The surface covered by this nanobody is a patchwork of helices and loops on a CdiI immunity protein domain-containing protein from Paraburkholderia. It combines aromatic and aliphatic side chains with charged ones and exposed backbone groups.

Target sequence, possibly a single domain: MVDGEEYGNLTGLIRSRFHEDFDLFGNSVEELVSSYTAKMSTTDIDALMSDIDSFKADYPETLDSEFKERFGRQFDPVLWGYTTASFLDEVKRLLSE

Starting nanobody (VHH) sequence: EVQLVESGGGLVQPGGSLTLSCAASGSIFSIFIMAWYRQAPGKKRELVAGINIDGVIYYADSVKGRFTISRDNAKNSVYLQMNSLRAEDTAVYYCAVSLAPESFKLHWGQGTLVTVSS

Co-folded model of the target and the binder:
């Protein structure tokens, strides 16, 4: 497993859409997610949802710290009123629609 | 309708301290998040510290224990106390605010330069 490839679809979403310039793609979680998935295949969307499930399952007691270590230099969902879990659940919900 | 004015940047020696200030003005009902970002030469802008209206605080690992964020809601102002400064803290520091929790929109200041050099 290559470090940059672990949870590759989740990493791509967060690093490209949830950063300091996110208003280039939208002003809500829904708009940001939609902009990323607009040209993704069903297979790629399923892989993204699987990444979310795996990430939560792999770090059940350290989810917040693991998310912060990987993505916290750009985005911290807790500052925006989510928990890490509730943010990931919202993303997954949006992907299922 | 929101204007942000940063102040407090400058040249400081390693191990020194600075306090950054940012005042928000204009048509403001409330401010949800107040934050400091920084951008070093050749690097992407990064979140350094943030504080929301509920008192939730974020610090980047590289500054934790050295920097302290605080806000004064009566003055619509945010402060960053920077202690034990290092050369790698050299950057333009930007104040940013979010006015609503449901909007992922940040309003940005013009930035203030902090240079840490002997």
């Amino acid at each position: 497993m290559v470090d940059g490839e672990e949870y590759g679809n989740l990493t791509g979403l967060i690093r490209s859409r949830f950063h300091e310039d996110f208003d280039l793609f939208g002003n809500s979680v829904e708009e940001l997610v939609s902009s990323y998935t607009a040209k993704m295949s069903t297979t790629d969307i399923d892989a993204l949802m699987s990444d979310i499930d795996s990430f939560k399952a792999d770090y059940p007691e350290t989810l917040d710290s693991e998310f912060k270590e990987r993505f916290g230099r750009q985005f911290d969902p807790v500052l925006w009123g989510y928990t890490t879990a509730s943010f990931l659940d919202e993303v997954k919900r949006l992907l299922s629609e | 309708e929101v204007q942000l004015v940063e102040s407090g940047g400058g040249l400081v020696q390693p191990g020194g301290s600075l306090t950054l200030s940012c005042a928000a003005s204009g048509s403001i009902f409330s401010i949800f998040i107040m934050a400091w970002y920084r951008q070093a030469p050749g690097k992407k802008r990064e979140l350094v510290a943030g504080i929301n209206i509920d008192g939730v605080i974020y610090y980047a690992d590289s500054v934790k224990g050295r920097f302290t964020i605080s806000r004064d809601n009566a003055k619509n102002s945010v402060y960053l106390q920077m202690n034990s400064l290092r050369a790698e803290d050299t950057a333009v520091y930007y104040c940013a605010v979010s006015l609503a929790p449901e909007s992922f929109k940040l309003h940005w200041g013009q930035g203030t330069l902090v240079t840490v050099s002997s």

All structures and binding effects here are model predictions, and experiments might show otherwise. Numbering is sequential along each chain and follows no antibody scheme. Residues belong to the binder unless identified as the target's.

At the start, CDR1 and CDR3 surrounded target Trp80, CDR2 lay along the target stretch from Lys68 to Leu79, and the framework reached target Glu20, Lys68 and Arg73. Each trial edited the best design so far, the incumbent, and was compared with it.

## Trial 1: Phe32Asp and Ser98Ile

Phe32 in CDR1 and Ser98 in CDR3 both rested against target Trp80. With aspartate and isoleucine in their places, predicted affinity fell sharply, and the edits were dropped. The variant could not be placed reliably. A charge beside the indole ring or crowding by isoleucine could be responsible.

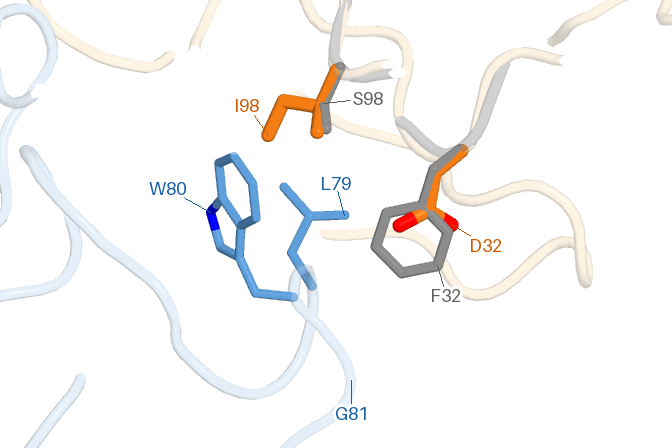
Phe32Asp and Ser98Ile laid onto the earlier pose, with old side chains gray, new ones orange, and target Leu79, Trp80 and Gly81 blue. Dashes in these pictures mark polar contacts in a single prediction; the text counts only contacts that most of the models share.

## Trial 2: Ile51Leu

Ile51 in CDR2 only grazed target Leu79. Leucine left predicted affinity about the same and was not kept. It made no stable target contact, but the pose shifted: Ala35 and Tyr37 gained contacts around target Asp76 and Leu79, while bonds to target Arg73 and Phe32's contact with target Trp80 disappeared. These changes may have offset each other.

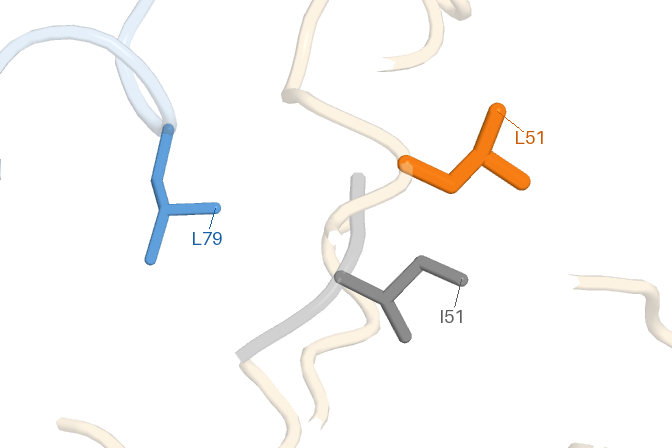
Ile51Leu beside target Leu79.

## Trial 3: Val56Ile and Leu106Gly

Val56 in CDR2 touched target Val78, and Leu106 in CDR3 touched target Trp80. The edited design was less likely to bind, by the model, and was set aside. Its placement was uncertain. Glycine plausibly removed useful hydrophobic packing, although the larger isoleucine may also have contributed.

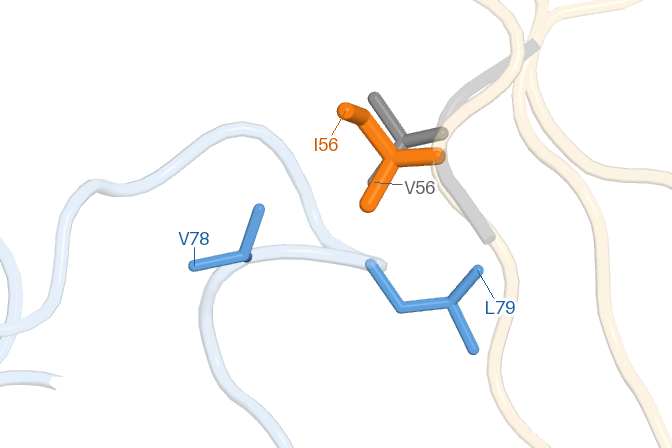
Val56Ile near target Val78 and Leu79.

## Trial 4: Ile33Met and Tyr58Asn

Ile33 in CDR1 sat against target Leu79 and Trp80. Tyr58 in CDR2 contacted target Lys68, Gly72 and Asp76, hydrogen-bonding to the glycine backbone. Predicted affinity held roughly level, and the incumbent stayed. Met33 kept the same partners, while Asn58 lost target Gly72 but hydrogen-bonded to target Lys68 and Asp76 and touched target Leu79, perhaps an even exchange.

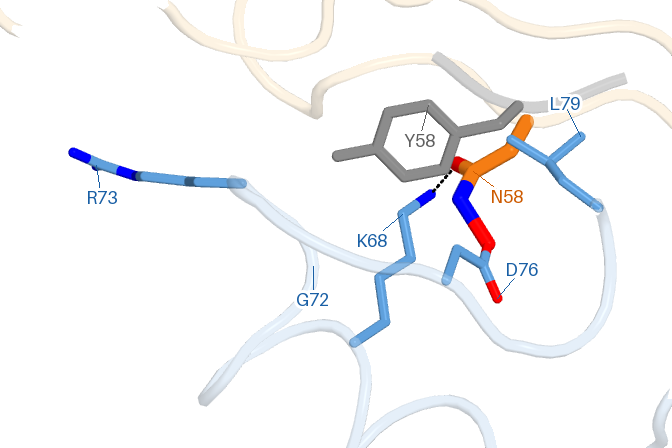
Tyr58Asn among target Lys68, Gly72, Asp76 and Leu79.

## Trial 5: Pro101Val

Pro101 in CDR3 made only glancing contact with target Trp80. Valine was expected to reduce affinity greatly and was rejected. No dependable complex emerged. So slight a contact does not explain the loss; proline's restricted backbone may instead help shape the loop.

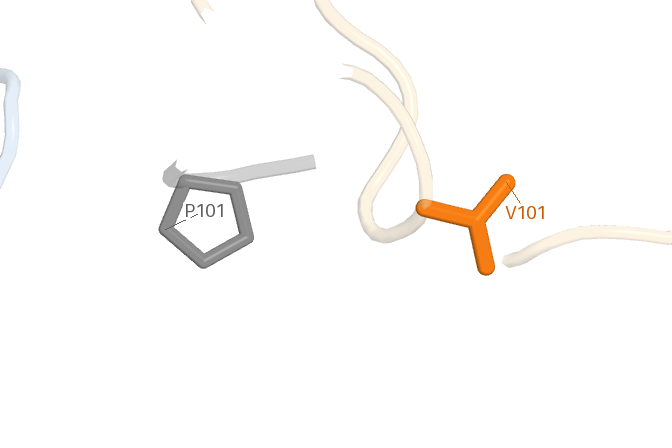
Pro101Val laid onto the earlier pose, with no target residue near enough to draw.

## Trial 6: Asn52Tyr

Asn52 in CDR2 hydrogen-bonded to the backbone of target Leu79. Tyrosine made the design far less likely to bind, by the model, so asparagine remained. The binding geometry was unresolved, but a bulky ring probably could not reproduce the short amide's bond in the available space.

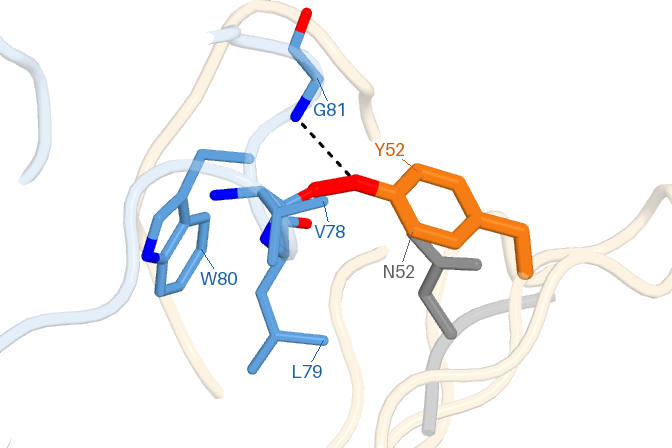
Asn52Tyr alongside target Val78, Leu79, Trp80 and Gly81.

## Trial 7: Ile33Arg and Tyr59Leu

Ile33 contacted target Leu79 and Trp80, while the backbone of Tyr59 in CDR2 hydrogen-bonded to target Lys68. Predicted affinity fell with these edits, and neither was retained. The variant had no well-defined position. Arginine's charge may suit its hydrophobic neighbours poorly, though its effect was not separated from leucine's.

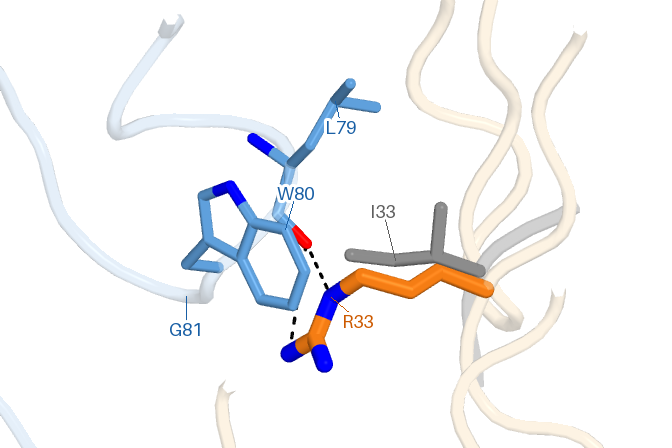
Ile33Arg near target Leu79, Trp80 and Gly81.

## Trial 8: Ile33Leu and Ser103Tyr

Ile33 lay against target Leu79 and Trp80, and Ser103 in CDR3 lightly brushed target Asn27 and Trp80. Together the edits were expected to enhance affinity, and the variant became the incumbent. Leu33 preserved the hydrophobic contacts, while Tyr103 leaned on target Asn27 and hydrogen-bonded to it. Tyrosine's longer reach is a plausible cause, but leucine may also have fitted better.

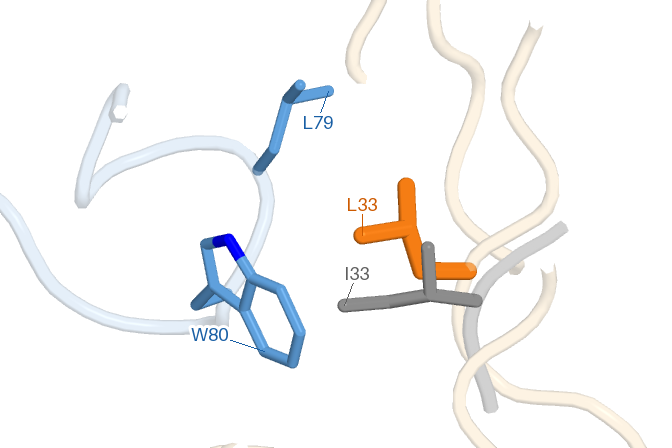
Ile33Leu with target Leu79 and Trp80.

## Trial 9: Pro101Leu

Pro101, still at the fringe of target Trp80, was changed to leucine. Predicted affinity fell, and proline was kept. Leu101 found no lasting target contact. As with valine, the likely cost was the loss of proline's constraint on CDR3.

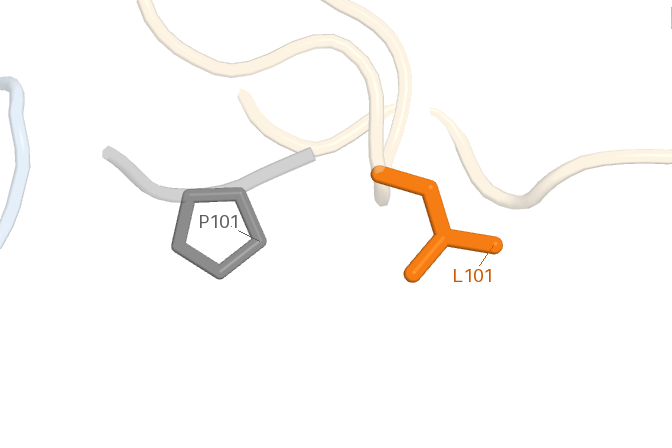
Pro101Leu with the old binder laid onto the new pose and no target residue near enough to draw.

## Trial 10: Glu102Arg

Glu102 in CDR3 shared a backbone-to-backbone hydrogen bond with target Trp80 and touched target Tyr82. By the model, the arginine variant was more likely to bind, and it became the incumbent. Arg102 kept both interactions and added packing against target Gly81 and a hydrogen bond to its backbone. Elsewhere, Val56 reached target Leu79, and Glu46 lost its salt bridge to target Arg73. The gain probably reflected arginine's length and ability to donate hydrogen bonds.

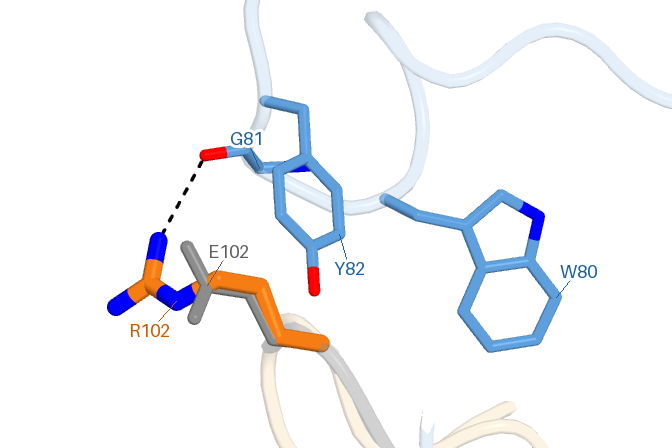
Glu102Arg beside target Trp80, Gly81 and Tyr82.

## Trial 11: Phe32Tyr

The ring of Phe32 rested on target Trp80. Adding a hydroxyl had little effect on predicted affinity, and the incumbent stood. Tyr32 held the same contact, suggesting that either ring could serve. Tyr58 gained a hydrogen bond to the backbone of target Arg73, without evident benefit.

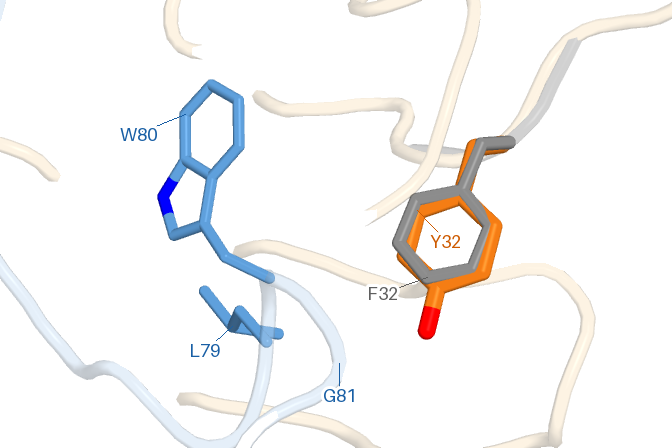
Phe32Tyr near target Leu79, Trp80 and Gly81.

## Trial 12: Ile28Thr

Ile28 in CDR1 had no consistent partner on the target. With threonine, the design was about as likely to bind, by the model, and was not adopted. Although Glu46 regained its salt bridge with target Arg73, Thr28 also stayed off the interface, which probably explains the indifference.

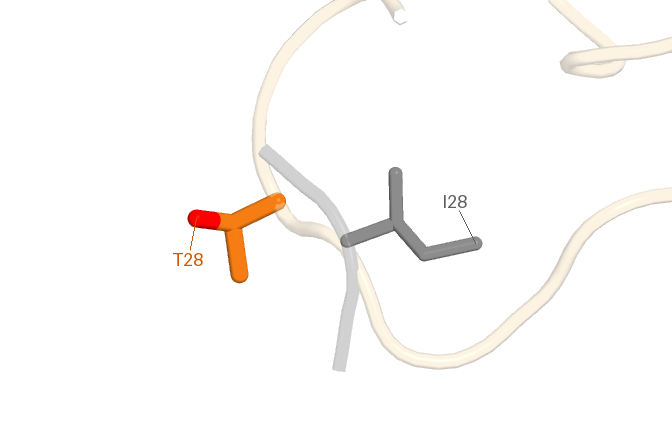
Ile28Thr, with no target residue near enough to draw.

## Trial 13: Tyr58His

Tyr58 now contacted target Lys68, Gly72, Asp76 and Leu79, and still hydrogen-bonded to the glycine backbone. Predicted affinity rose with histidine, which was carried forward. His58 retained these interactions and added a hydrogen bond to target Asp76, while Val56 lost touch with target Leu79. The advantage may lie in bonding to target Gly72 and Asp76 at once, which neither tyrosine nor asparagine did.

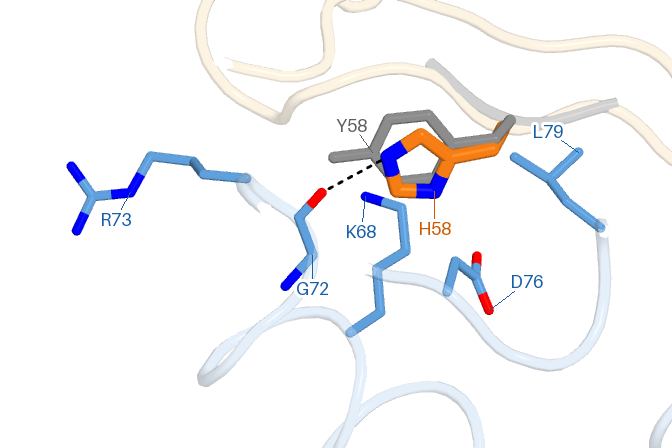
Tyr58His among target Lys68, Gly72, Asp76 and Leu79.

## Trial 14: Leu106Val

Leu106 nestled against target Glu20, Phe22 and Trp80. Shortening it to valine was expected to reduce affinity, so leucine stayed. Val106 reached only target Trp80, and Tyr103 lost its hydrogen bond to target Asn27. Leucine's length appeared necessary to span this patch, consistent with the earlier glycine variant.

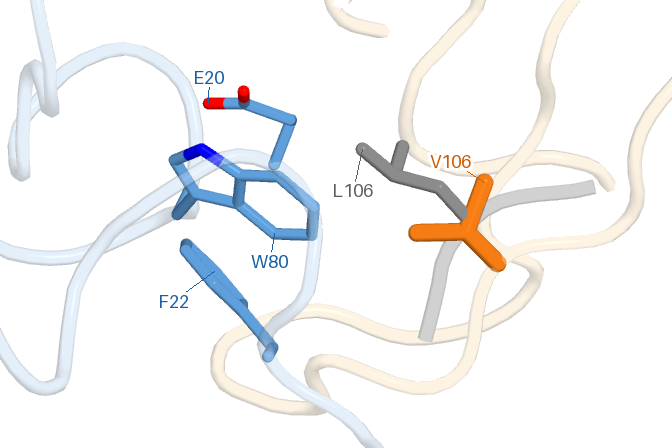
Leu106Val with target Glu20, Phe22 and Trp80.

## Trial 15: Phe32Tyr

This edit recurred in the His58 incumbent, where Phe32 touched target Trp80 and Gly81. Predicted affinity was again essentially unchanged, and phenylalanine remained. Tyr32 contacted only target Trp80, so the glycine contact seemed to matter little.

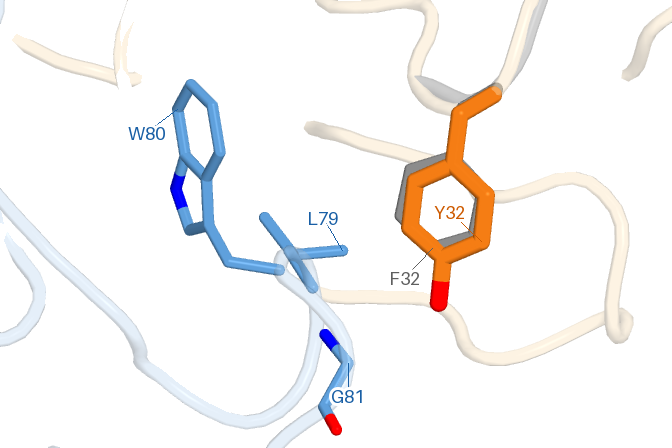
Phe32Tyr beside target Leu79, Trp80 and Gly81.

## Trial 16: Arg102Glu

Arg102 hydrogen-bonded to the backbone of target Trp80 and Gly81 and lay against target Gly81 and Tyr82. On reversion to glutamate, predicted affinity fell, and arginine was retained. Glu102 merely skimmed target Asn27 and Ser28, without recovering its earlier contacts. This supported the inference that arginine helps secure CDR3 to the target loop.

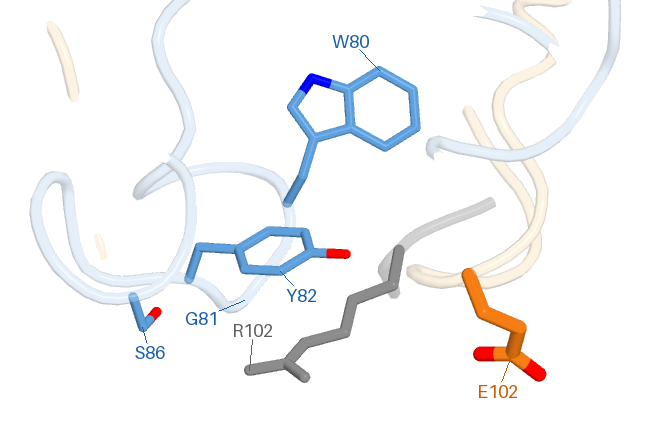
Arg102Glu with target Trp80, Gly81, Tyr82 and Ser86.

## Trial 17: Phe104Asn

Phe104 in CDR3 sat among target Phe18, Phe22, Ser28, Val29, Leu32, Phe75, Trp80 and Tyr82, its backbone hydrogen-bonded to target Asn27. Predicted affinity fell steeply with asparagine, which was discarded. Asn104 made only faint contact with target Phe22, Asn27 and Trp80. The pose shifted, and hydrogen bonds to target Lys68, Arg73 and Gly81 were lost. A small polar amide presumably could not anchor the binder in this hydrophobic pocket.

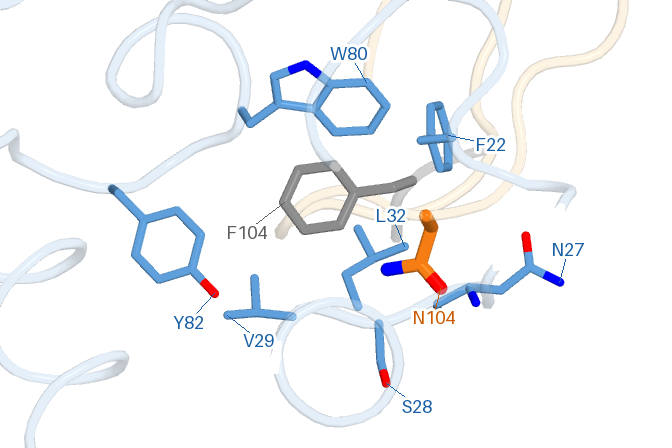
Phe104Asn among target Phe22, Asn27, Val29, Leu32 and Trp80.

## Trial 18: Arg102Asn and Phe104Met

Arg102 engaged target Trp80, Gly81 and Tyr82, while Phe104 occupied the hydrophobic pocket. The doubly edited design was much less likely to bind, by the model, and the incumbent stood. No trustworthy arrangement was obtained. Asparagine lacks arginine's reach and methionine lacks an aromatic ring, so either or both could have caused the loss.

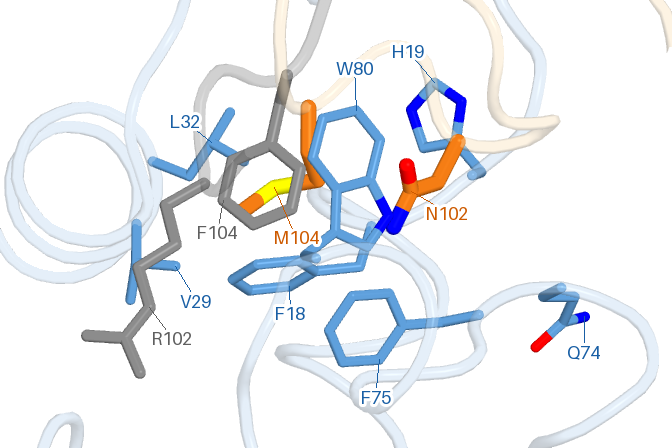
Phe104Met and Arg102Asn with target Phe18, Val29, Leu32, Phe75 and Trp80.

## Final design and target preferences

The best design overall carried Ile33Leu, Tyr58His, Glu102Arg and Ser103Tyr. It was far more likely to bind than the starting design, by the model, and its interface was predicted with confidence.

Final sequence: EVQLVESGGGLVQPGGSLTLSCAASGSIFSIFLMAWYRQAPGKKRELVAGINIDGVIHYADSVKGRFTISRDNAKNSVYLQMNSLRAEDTAVYYCAVSLAPRYFKLHWGQGTLVTVSS

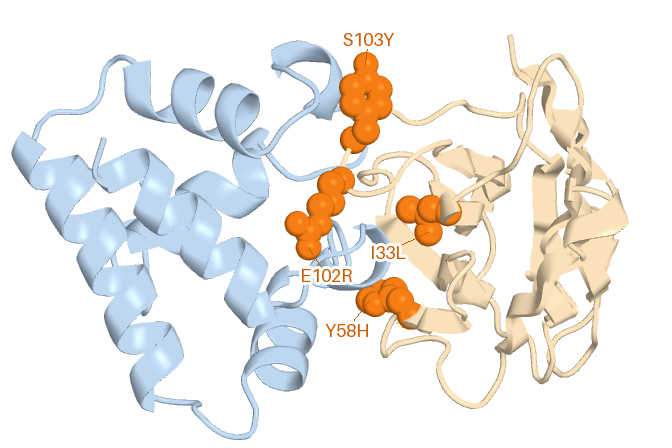
The whole final complex, with the target pale blue, the binder pale orange, and side chains that differ from the start as orange spheres.

The predictions favor a hydrophobic core built on CDR3. Phenylalanine at binder position 104 fills the pocket lined by target Phe18, Phe22, Val29, Leu32, Phe75 and Trp80, and leucine at 106 spans the adjoining patch. Target Trp80 is also covered by phenylalanine or tyrosine at binder position 32 and an uncharged hydrophobic residue at 33. Leu33 and Tyr103, the latter reaching target Asn27, are supported only as a pair.

Around this core, the predictions favor well-placed hydrogen bonds: from Arg102 to the backbone of target Gly81, from Asn52 to that of target Leu79, and from His58 to target Gly72 and Asp76. They also favor keeping Pro101, probably for loop shape. They argue against a small polar residue at binder position 104, a shorter one at 106, glutamate at 102 and a bulky ring at 52. Less certainly, because those edits came in pairs, they disfavor charge at 32 or 33.